Biochemist: The target is the DUF488 domain-containing protein from Marinospirillum: MAYNIVLKRVYQAIETKDGFRLLADRLWPRGFKKDSLNLDLWLPKICPSNALRKKWHDQVLTFDEFSQQYREELSEVEEDLLPLLIAARKGRLTLLSAVKNLEESHLSILKNKVLDLLRQEDRLDKGNEQTSSPCYMNEFNSW

The starting nanobody, numbered sequentially, is: QVQLQESGGGLVQPGGSLRLSCAASGTTFSLYIMGWYRQAPGKERELVASINNIDSTKYAESVEGRFTISRDNVKNTLYLQMNSLKPEDTAMYYCRDDLLSSWGQGTQVTVSS

Predicted starting complex, target first:
């Protein structure tokens, strides 16, 4: 399956084609009221920890080192990624952040993690010929 | 999985008010996007109101200004305050976890003189 996951800054115009809009920053972006971003969801728990974010902002880490540590954090909250998997299967998932460089940010790492999980689920679903315990995806079908 | 149980429906006169409740229970609390839906006889089920995990809300045009969706995260309960009720609001009202596509059993609201 081809998935439509896009990265966007909170400062860019809101568009109907954005589909499911998820804020992926741990802190609420300054200068925005709650309803001004037209969010479907805000999930601080899946964002880099405060400690990791501080190391990145203080320039203690290269992007490769930051990416590796964030992937480790994501491995501990995989169940909390389920809303992203569900949204991506239904249409465009737009990941929002206040960061300046979307491609060199936690958003690119998060997107790749979600894609990896979706592809893993797709492989398991295609190979499941025998009824067993319901896979995780089956509990979260259709909107 | 989540279990949803509605209450608060009943018979009310036009212009009256009702408050529906939806109690959520289950093994995982992940009530991120919740909604109230209704289905009148002979009609398709329609969205009435929705609320997300930061209390951002959306309403059907036919109920805006009259109905208010809210939630109590401590009690894991979703509410629908319905004011200025009209006969056209008569329907079975359903609570739904929109993310999980899980439905409650429904509660009947009848607006009649």
């Amino acid at each position: 399956m081809a998935y439509n996951i896009v990265l966007k800054r909170v400062y860019q115009a809101i568009e109907t084609k954005d589909g499911f809009r998820l804020l992926a920053d741990r802190l609420w972006p300054r200068g925005f009221k709650k309803d001004s971003l037209n969010l479907d969801l805000w999930l601080p728990k899946i964002c880099p920890s405060n400690a990791l974010r501080k190391k990145w902002h203080d320039q203690v880490l290269t992007f490769d080192e930051f990416s590796q540590q964030y992937r480790e954090e994501l491995s501990e909250v995989e169940e909390d990624l389920l809303p992203l998997l569900i949204a991506a299967r239904k249409g465009r998932l737009t990941l929002l952040s206040a960061v300046k460089n979307l491609e060199e940010s936690h958003l690119s790492i998060l997107k790749n993690k979600v894609l990896d999980l979706l592809r893993q689920e797709d492989r398991l679903d295609k190979g499941n010929e025998q009824t067993s315990s319901p896979c995780y995806m089956n509990e979260f079908n259709s909107w | 999985q989540v279990q949803l149980q509605e209450s608060g429906g009943g018979l009310v006169q036009p212009g009256g008010s009702l408050r529906l409740s939806c109690a959520a229970s289950g093994t995982t609390f992940s009530l991120y996007i919740m909604g109230w839906y209704r289905q009148a006889p002979g009609k398709e089920r329609e969205l009435v109101a929705s609320i997300n995990n930061i209390d951002s809300t959306k309403y059907a045009e036919s109920v805006e200004g009259r109905f208010t969706i809210s939630r109590d995260n401590v009690k894991n309960t979703l509410y629908l305050q319905m004011n200025s009720l009209k006969p056209e609001d008569t329907a079975m009202y359903y609570c739904r976890d929109d993310l999980l596509s899980s439905w409650g059993q429904g509660t009947q609201v009848t607006v009649s003189s």

Structural biologist: All structures and binding effects here are computed predictions, not experimental measurements.

Biochemist: What does Asn53Arg do in the binder's CDR2?

Structural biologist: Computed binding goes down sharply. Asn53 rests against target Leu41 and hydrogen-bonds to the Trp42 backbone, whereas the variant has no reliable placement. Arginine may be too long for this site.

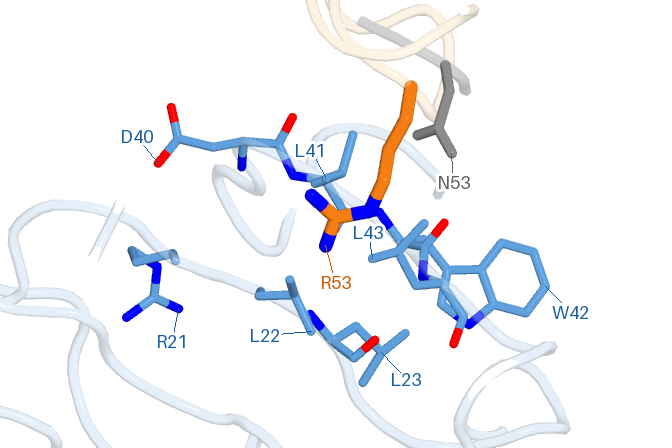
Asn53Arg overlaid on the earlier pose near target Leu41 and Trp42, with the old side chain gray, the new orange and target residues blue. Here and below, any dashes link polar atoms that lie close in one sampled model; a bond that most other predictions lack is treated as absent in the text.

Biochemist: What about Ser30Arg, Ser56Ile and Asp98Glu together?

Structural biologist: The variant ranks about level, so the starting design stays. In CDR2, Ile56 trades a hydrogen bond to target Asp35 for packing on Lys34, which loses its bond to binder Asp55. In CDR3, Glu98 gains a backbone hydrogen bond to target Lys90, while CDR1's Arg30 approaches the similarly charged target Lys45. Gains and losses may cancel.

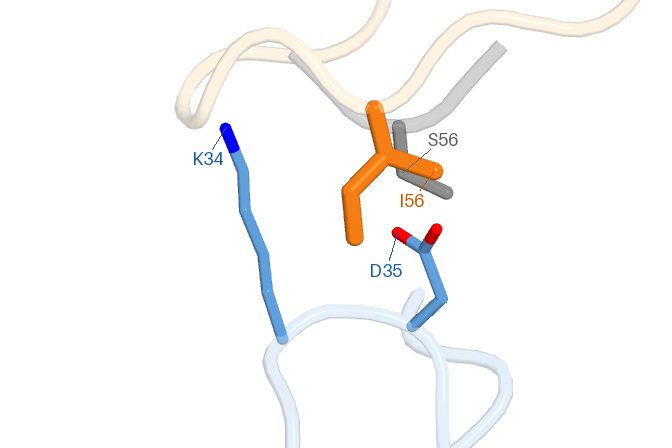
Ser56Ile beside target Lys34 and Asp35.

Biochemist: And Thr28Phe, Ser30Arg and Ser101Asp?

Structural biologist: This ranks higher and becomes the running best. Arg30 now forms a salt bridge with target Asp80, and Asp101 swaps a hydrogen bond to the target's Ser142 backbone for a salt bridge with Lys90. Phe28 finds no stable partner, and binder Leu100 leaves target Phe140. The charge pairs plausibly help, though neither is isolated here.

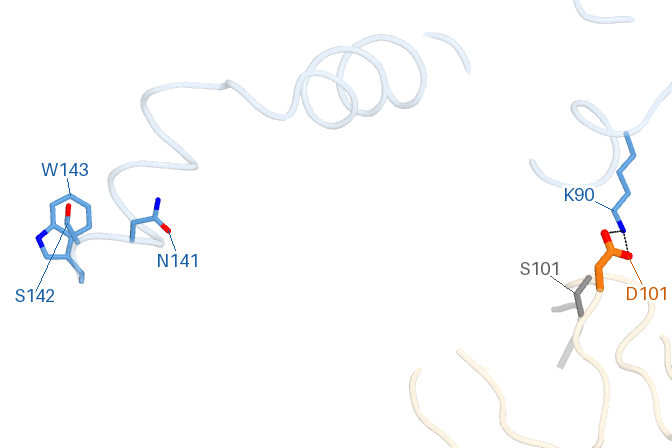
Ser101Asp with target Lys90 and Ser142.

Biochemist: How do Ser56Arg and Leu99Phe fare?

Structural biologist: They are predicted to diminish binding greatly. Arg56 moves from target Asp35 to Asn38. Phe99 keeps leucine's contacts with the target helix at Pro83 and Ile86, but loses Phe20 and Lys90. The binder shifts, perhaps to fit the larger side chains, breaking Asp101's salt bridge and bringing its Arg96 near the positive target Lys90.

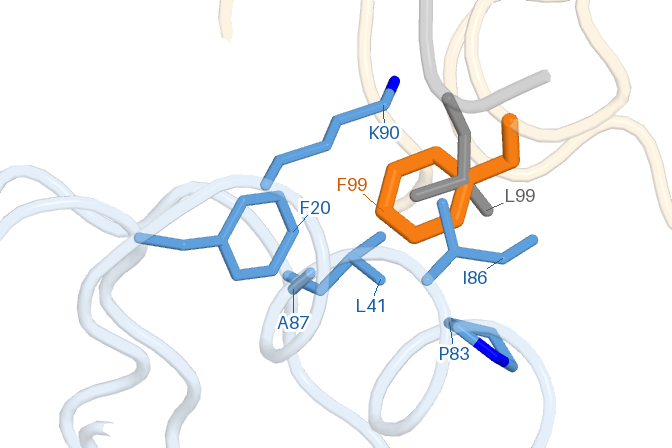
Leu99Phe among target Phe20, Pro83, Ile86 and Lys90.

Biochemist: What happens with Tyr32Ala, Asn52Ser and Leu99Ile?

Structural biologist: The variant ranks far lower, with no dependable pose. Tyr32 normally covers target Leu41, Leu43 and Pro83, and Asn52 hydrogen-bonds to the target backbone at Leu39 and Asp40. Shortening both while reshaping Leu99 probably removes too much support.

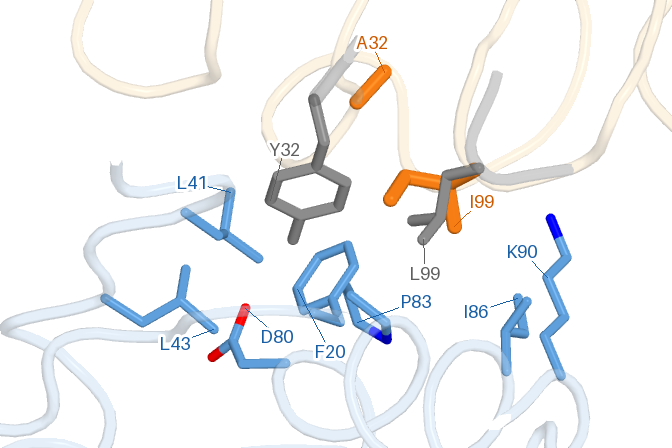
Tyr32Ala and Leu99Ile near target Leu41, Leu43, Pro83 and Ile86.

Biochemist: And Asp55Arg, Ser56Met and Asp101Asn?

Structural biologist: Computed binding goes down. Arg55 only grazes target Lys34, as aspartate did, and Met56 packs there instead of bonding to Asp35. Neutral Asn101 loses the salt bridge to target Lys90, and the binder shifts. Any of the three could be responsible.

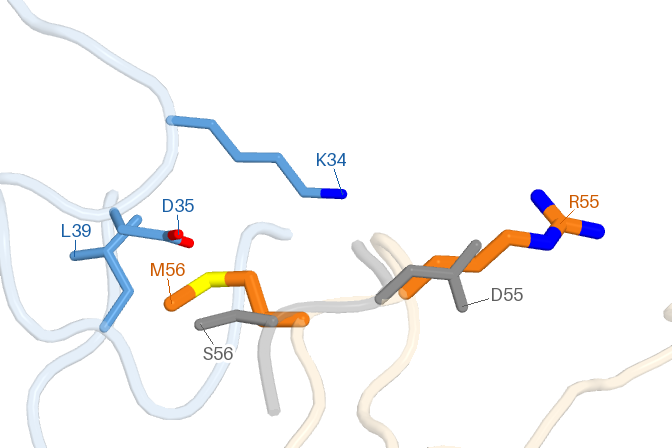
Asp55Arg and Ser56Met near target Lys34 and Asp35.

Biochemist: What comes of Phe29Ser with Asp98Lys?

Structural biologist: They are predicted to boost binding, and both join the running best. Residue 29 has no lasting contact either way, and Lys98 only brushes target Lys90 and Trp143, giving up a backbone hydrogen bond. The benefit may be indirect: although Asp101 loses its salt bridge, Phe28 now reaches target Leu82, Arg30 adds target Glu79, and Leu99 meets target Trp143.

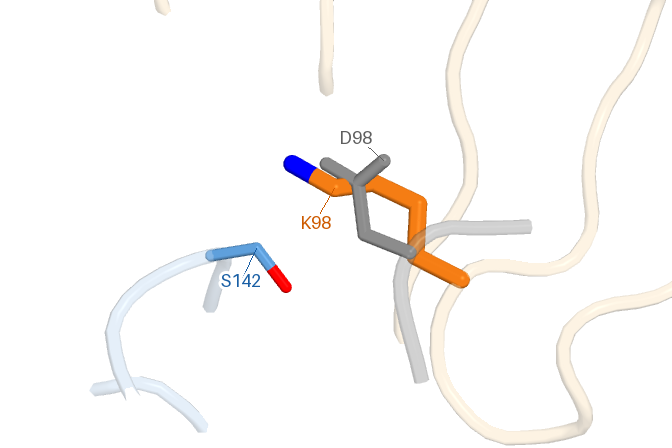
Asp98Lys near target Ser142.

Biochemist: What does Asp55Leu do alone?

Structural biologist: Computed binding goes down steeply. Leu55 gains a backbone hydrogen bond to target Lys34, and binder Lys98 and Asp101 re-engage target Lys90, but the Arg30 link to target Glu79 and Leu99's packing on target Trp143 disappear. These contacts hardly explain so large a drop; aspartate may help shape CDR2.

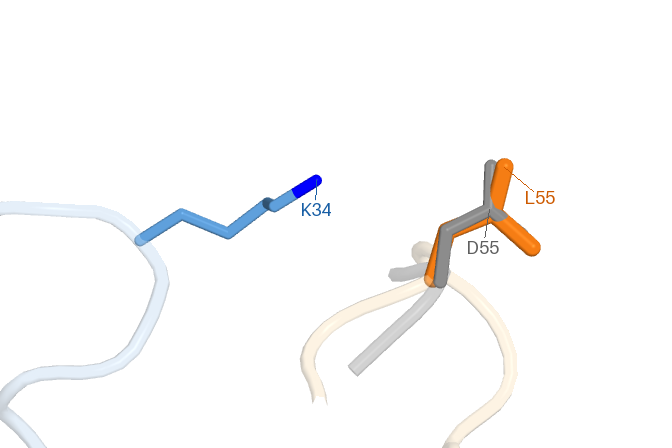
Asp55Leu beside target Lys34.

Biochemist: What about reverting with Arg30Ser?

Structural biologist: It ranks lower. Serine loses the salt bridges to target Glu79 and Asp80, despite new hydrogen bonds elsewhere from binder Lys58 and Lys98. This single replacement supports a long, positive side chain facing that acidic pair.

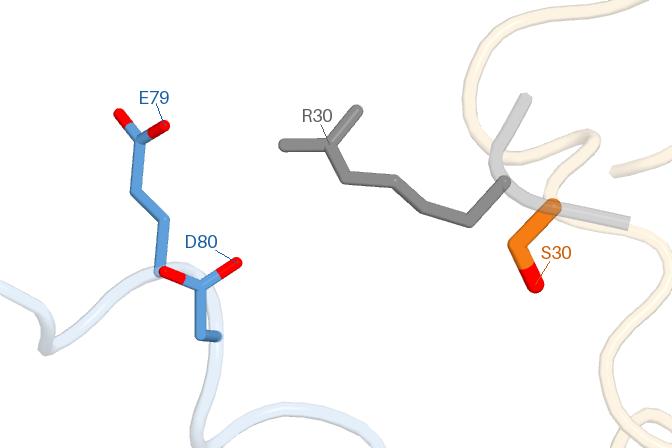
Arg30Ser facing target Glu79 and Asp80.

Biochemist: And Asn53Arg on this running best?

Structural biologist: Again it is predicted to diminish binding severely. Asparagine's contacts with target Leu41 and the Trp42 backbone give way to an uncertain pose, suggesting a need for something compact and polar in both backgrounds.

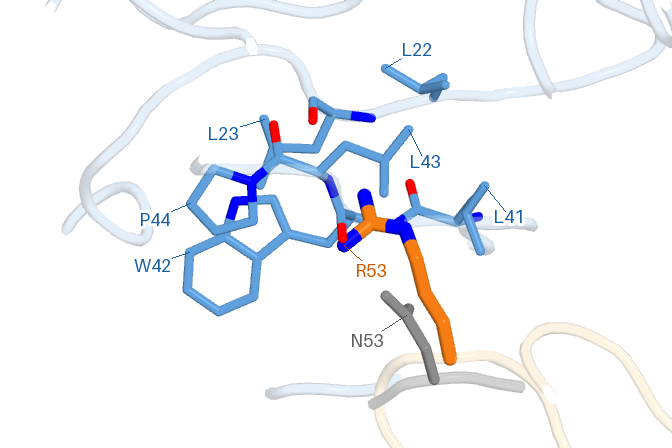
Asn53Arg overlaid on the earlier pose near target Leu41, Trp42 and Leu43.

Biochemist: How do Phe28Thr, Tyr32Asn and Leu99Trp compare?

Structural biologist: They rank much lower. Thr28 loses the ring's packing on target Leu82 and Pro83, and Asn32 abandons Tyr32's hydrophobic patch. Trp99 still lies on the target helix, but the binder shifts and its Ile33 leaves target Phe20. New contacts elsewhere apparently cannot make up for this.

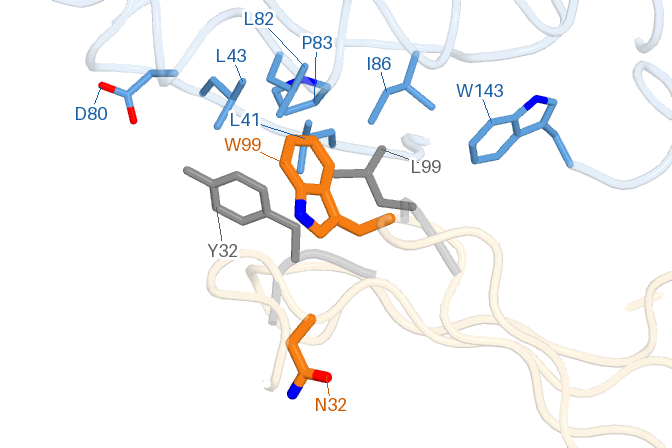
Tyr32Asn and Leu99Trp near target Leu41, Leu43, Pro83 and Ile86.

Biochemist: And Tyr32Asp with Asn52Arg?

Structural biologist: Computed binding goes down a long way. Asp32 keeps only target Leu41, placing a charge against a hydrophobic surface. Arg52 gains a salt bridge to target Asp40 and a bond to the Trp143 backbone, but gives up asparagine's backbone bonds, while Arg30 loses target Glu79. A new salt bridge need not outweigh a lost fit.

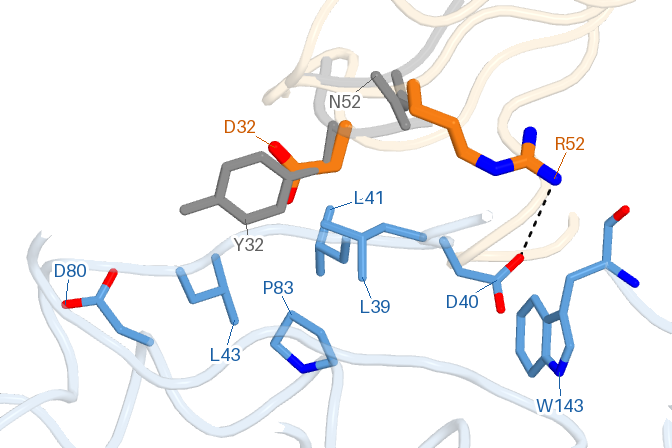
Tyr32Asp and Asn52Arg near target Leu39, Asp40, Leu41 and Leu43.

Biochemist: What does Phe28Pro do?

Structural biologist: The variant ranks lower. Proline loses the packing on target Leu82 and Pro83; Arg30 also lets go of target Glu79, and Leu99 of target Trp143, though contacts with target Lys90 return. The ring seems useful, but proline could also distort CDR1.

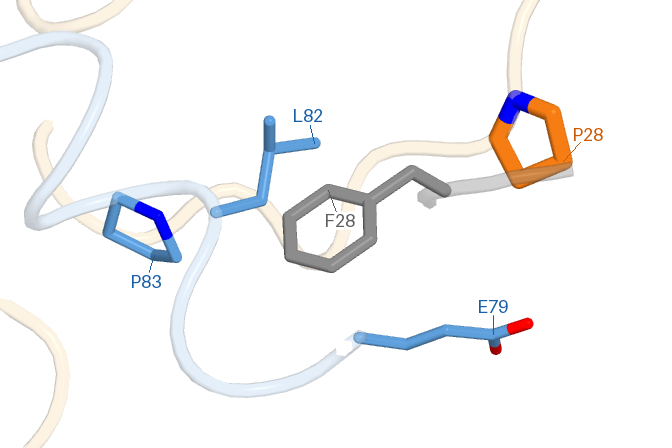
Phe28Pro near target Glu79, Leu82 and Pro83.

Biochemist: And Asp101Asn by itself?

Structural biologist: Computed binding goes up, making this the running best. In this background Asp101 only skims target Lys90, so there is no salt bridge to lose, unlike earlier. Asn101 has no persistent partner, and the contacts leave the gain unexplained.

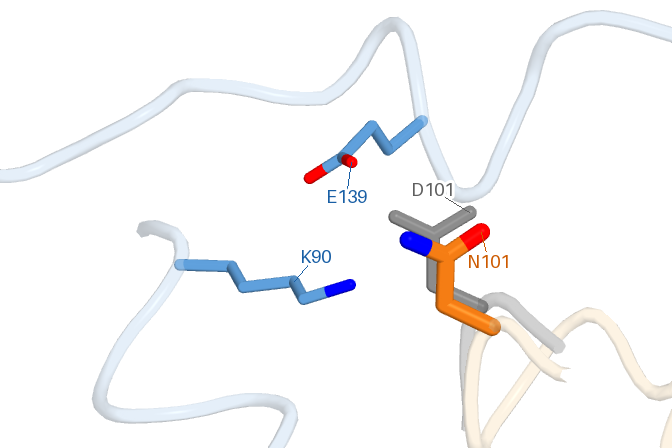
Asp101Asn near target Lys90 and Glu139.

Biochemist: What about Phe28Tyr with Ile33Trp?

Structural biologist: The pair ranks far lower. Tyr28 keeps target Leu82 but exchanges Pro83 for Glu79, while Trp33 keeps target Phe20 but exchanges Leu41 for Trp143. Added bulk may displace both from their hydrophobic partners, though their effects cannot be separated.

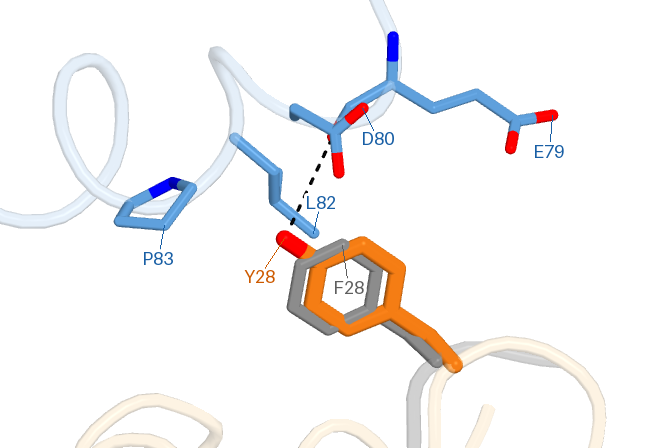
Phe28Tyr among target Glu79, Asp80, Leu82 and Pro83.

Biochemist: And Asn52Leu with Leu99Ile?

Structural biologist: These are predicted to diminish binding substantially. Leucine's side chain cannot form Asn52's hydrogen bonds to the target's Leu39 and Asp40 backbone, and neighbouring Ile54 loses target Leu39. Ile99 keeps target Pro83 but trades Ile86 for Phe20 and Trp143. Either change could matter.

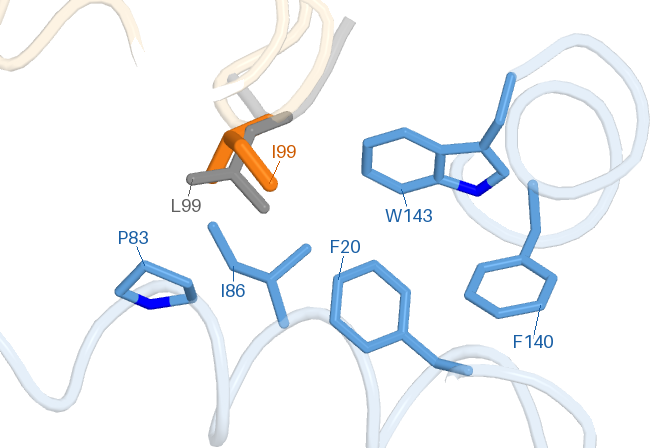
Leu99Ile among target Phe20, Pro83, Ile86 and Trp143.

Biochemist: How do Asn53Ile, Ile54Thr and Leu99Val fare?

Structural biologist: Computed binding goes down heavily, and no trustworthy pose emerges. Ile53 lacks asparagine's hydrogen-bonding amide. Threonine offers less hydrophobic surface where Ile54 meets target Trp28, Lys34, Leu39 and Trp42, and valine may fall short of the target helix.

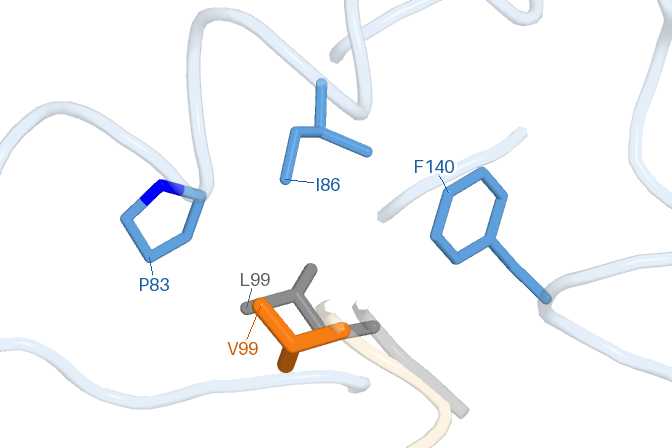
Leu99Val overlaid on the earlier pose near target Pro83 and Ile86.

Biochemist: What about Ser56Ile, Leu100Trp and Asn101Asp?

Structural biologist: The variant ranks lower. Ile56 packs on target Lys34 and Asp35 without serine's hydrogen bond. Trp100 gains firmer contact with target Ile86, but Phe28 loses target Pro83. Asp101 only brushes target Lys90 and undoes a favorable replacement, which may contribute.

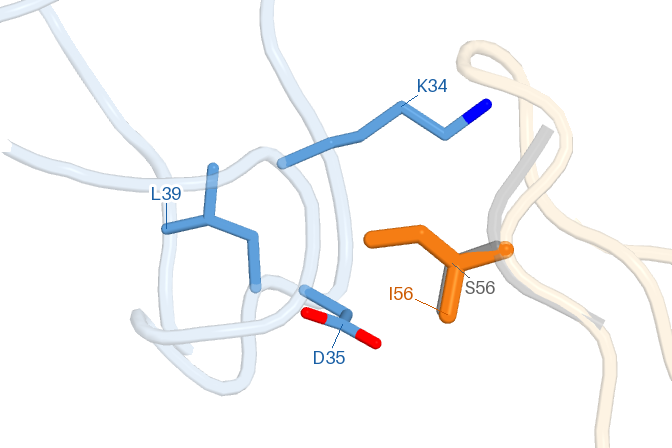
Ser56Ile beside target Lys34, Asp35 and Leu39.

Biochemist: Which design comes out best overall?

Structural biologist: The one carrying Thr28Phe, Phe29Ser, Ser30Arg, Asp98Lys and Ser101Asn. It ranks far higher than the start, with a confidently predicted interface: QVQLQESGGGLVQPGGSLRLSCAASGTFSRLYIMGWYRQAPGKERELVASINNIDSTKYAESVEGRFTISRDNVKNTLYLQMNSLKPEDTAMYYCRDKLLNSWGQGTQVTVSS

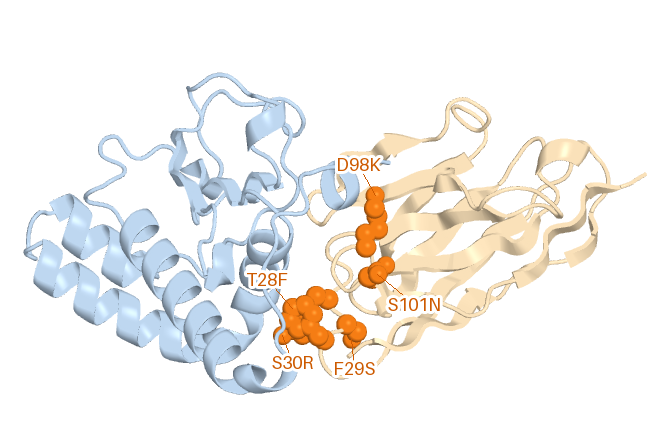
The final complex, with the target pale blue, the binder pale orange and side chains that differ from the start as orange spheres.

Biochemist: So what does this target want from a binder?

Structural biologist: The predictions favor hydrophobic cover of the target helix and the nearby Phe20, Leu41 and Leu43, supplied by binder Phe28, Tyr32, Ile33 and Leu99. They also favor a positive Arg30 facing target Glu79 and Asp80. In CDR2, compact Asn52 and Asn53 bond to the target's loop backbone, Ile54 packs between target Trp28 and Trp42, and Asp55 and Ser56 meet target Lys34 and Asp35. At binder position 101, neutral asparagine is preferred to an unpaired aspartate.

The clearest things to avoid are arginine at binder position 53, leucine at 55, and losing Arg30 or Phe28. Every variant altering Tyr32, Ile33, Asn52 or Leu99 also ranks far lower, though always alongside other replacements, so the predictions favor keeping those shapes over adding bulk or charge.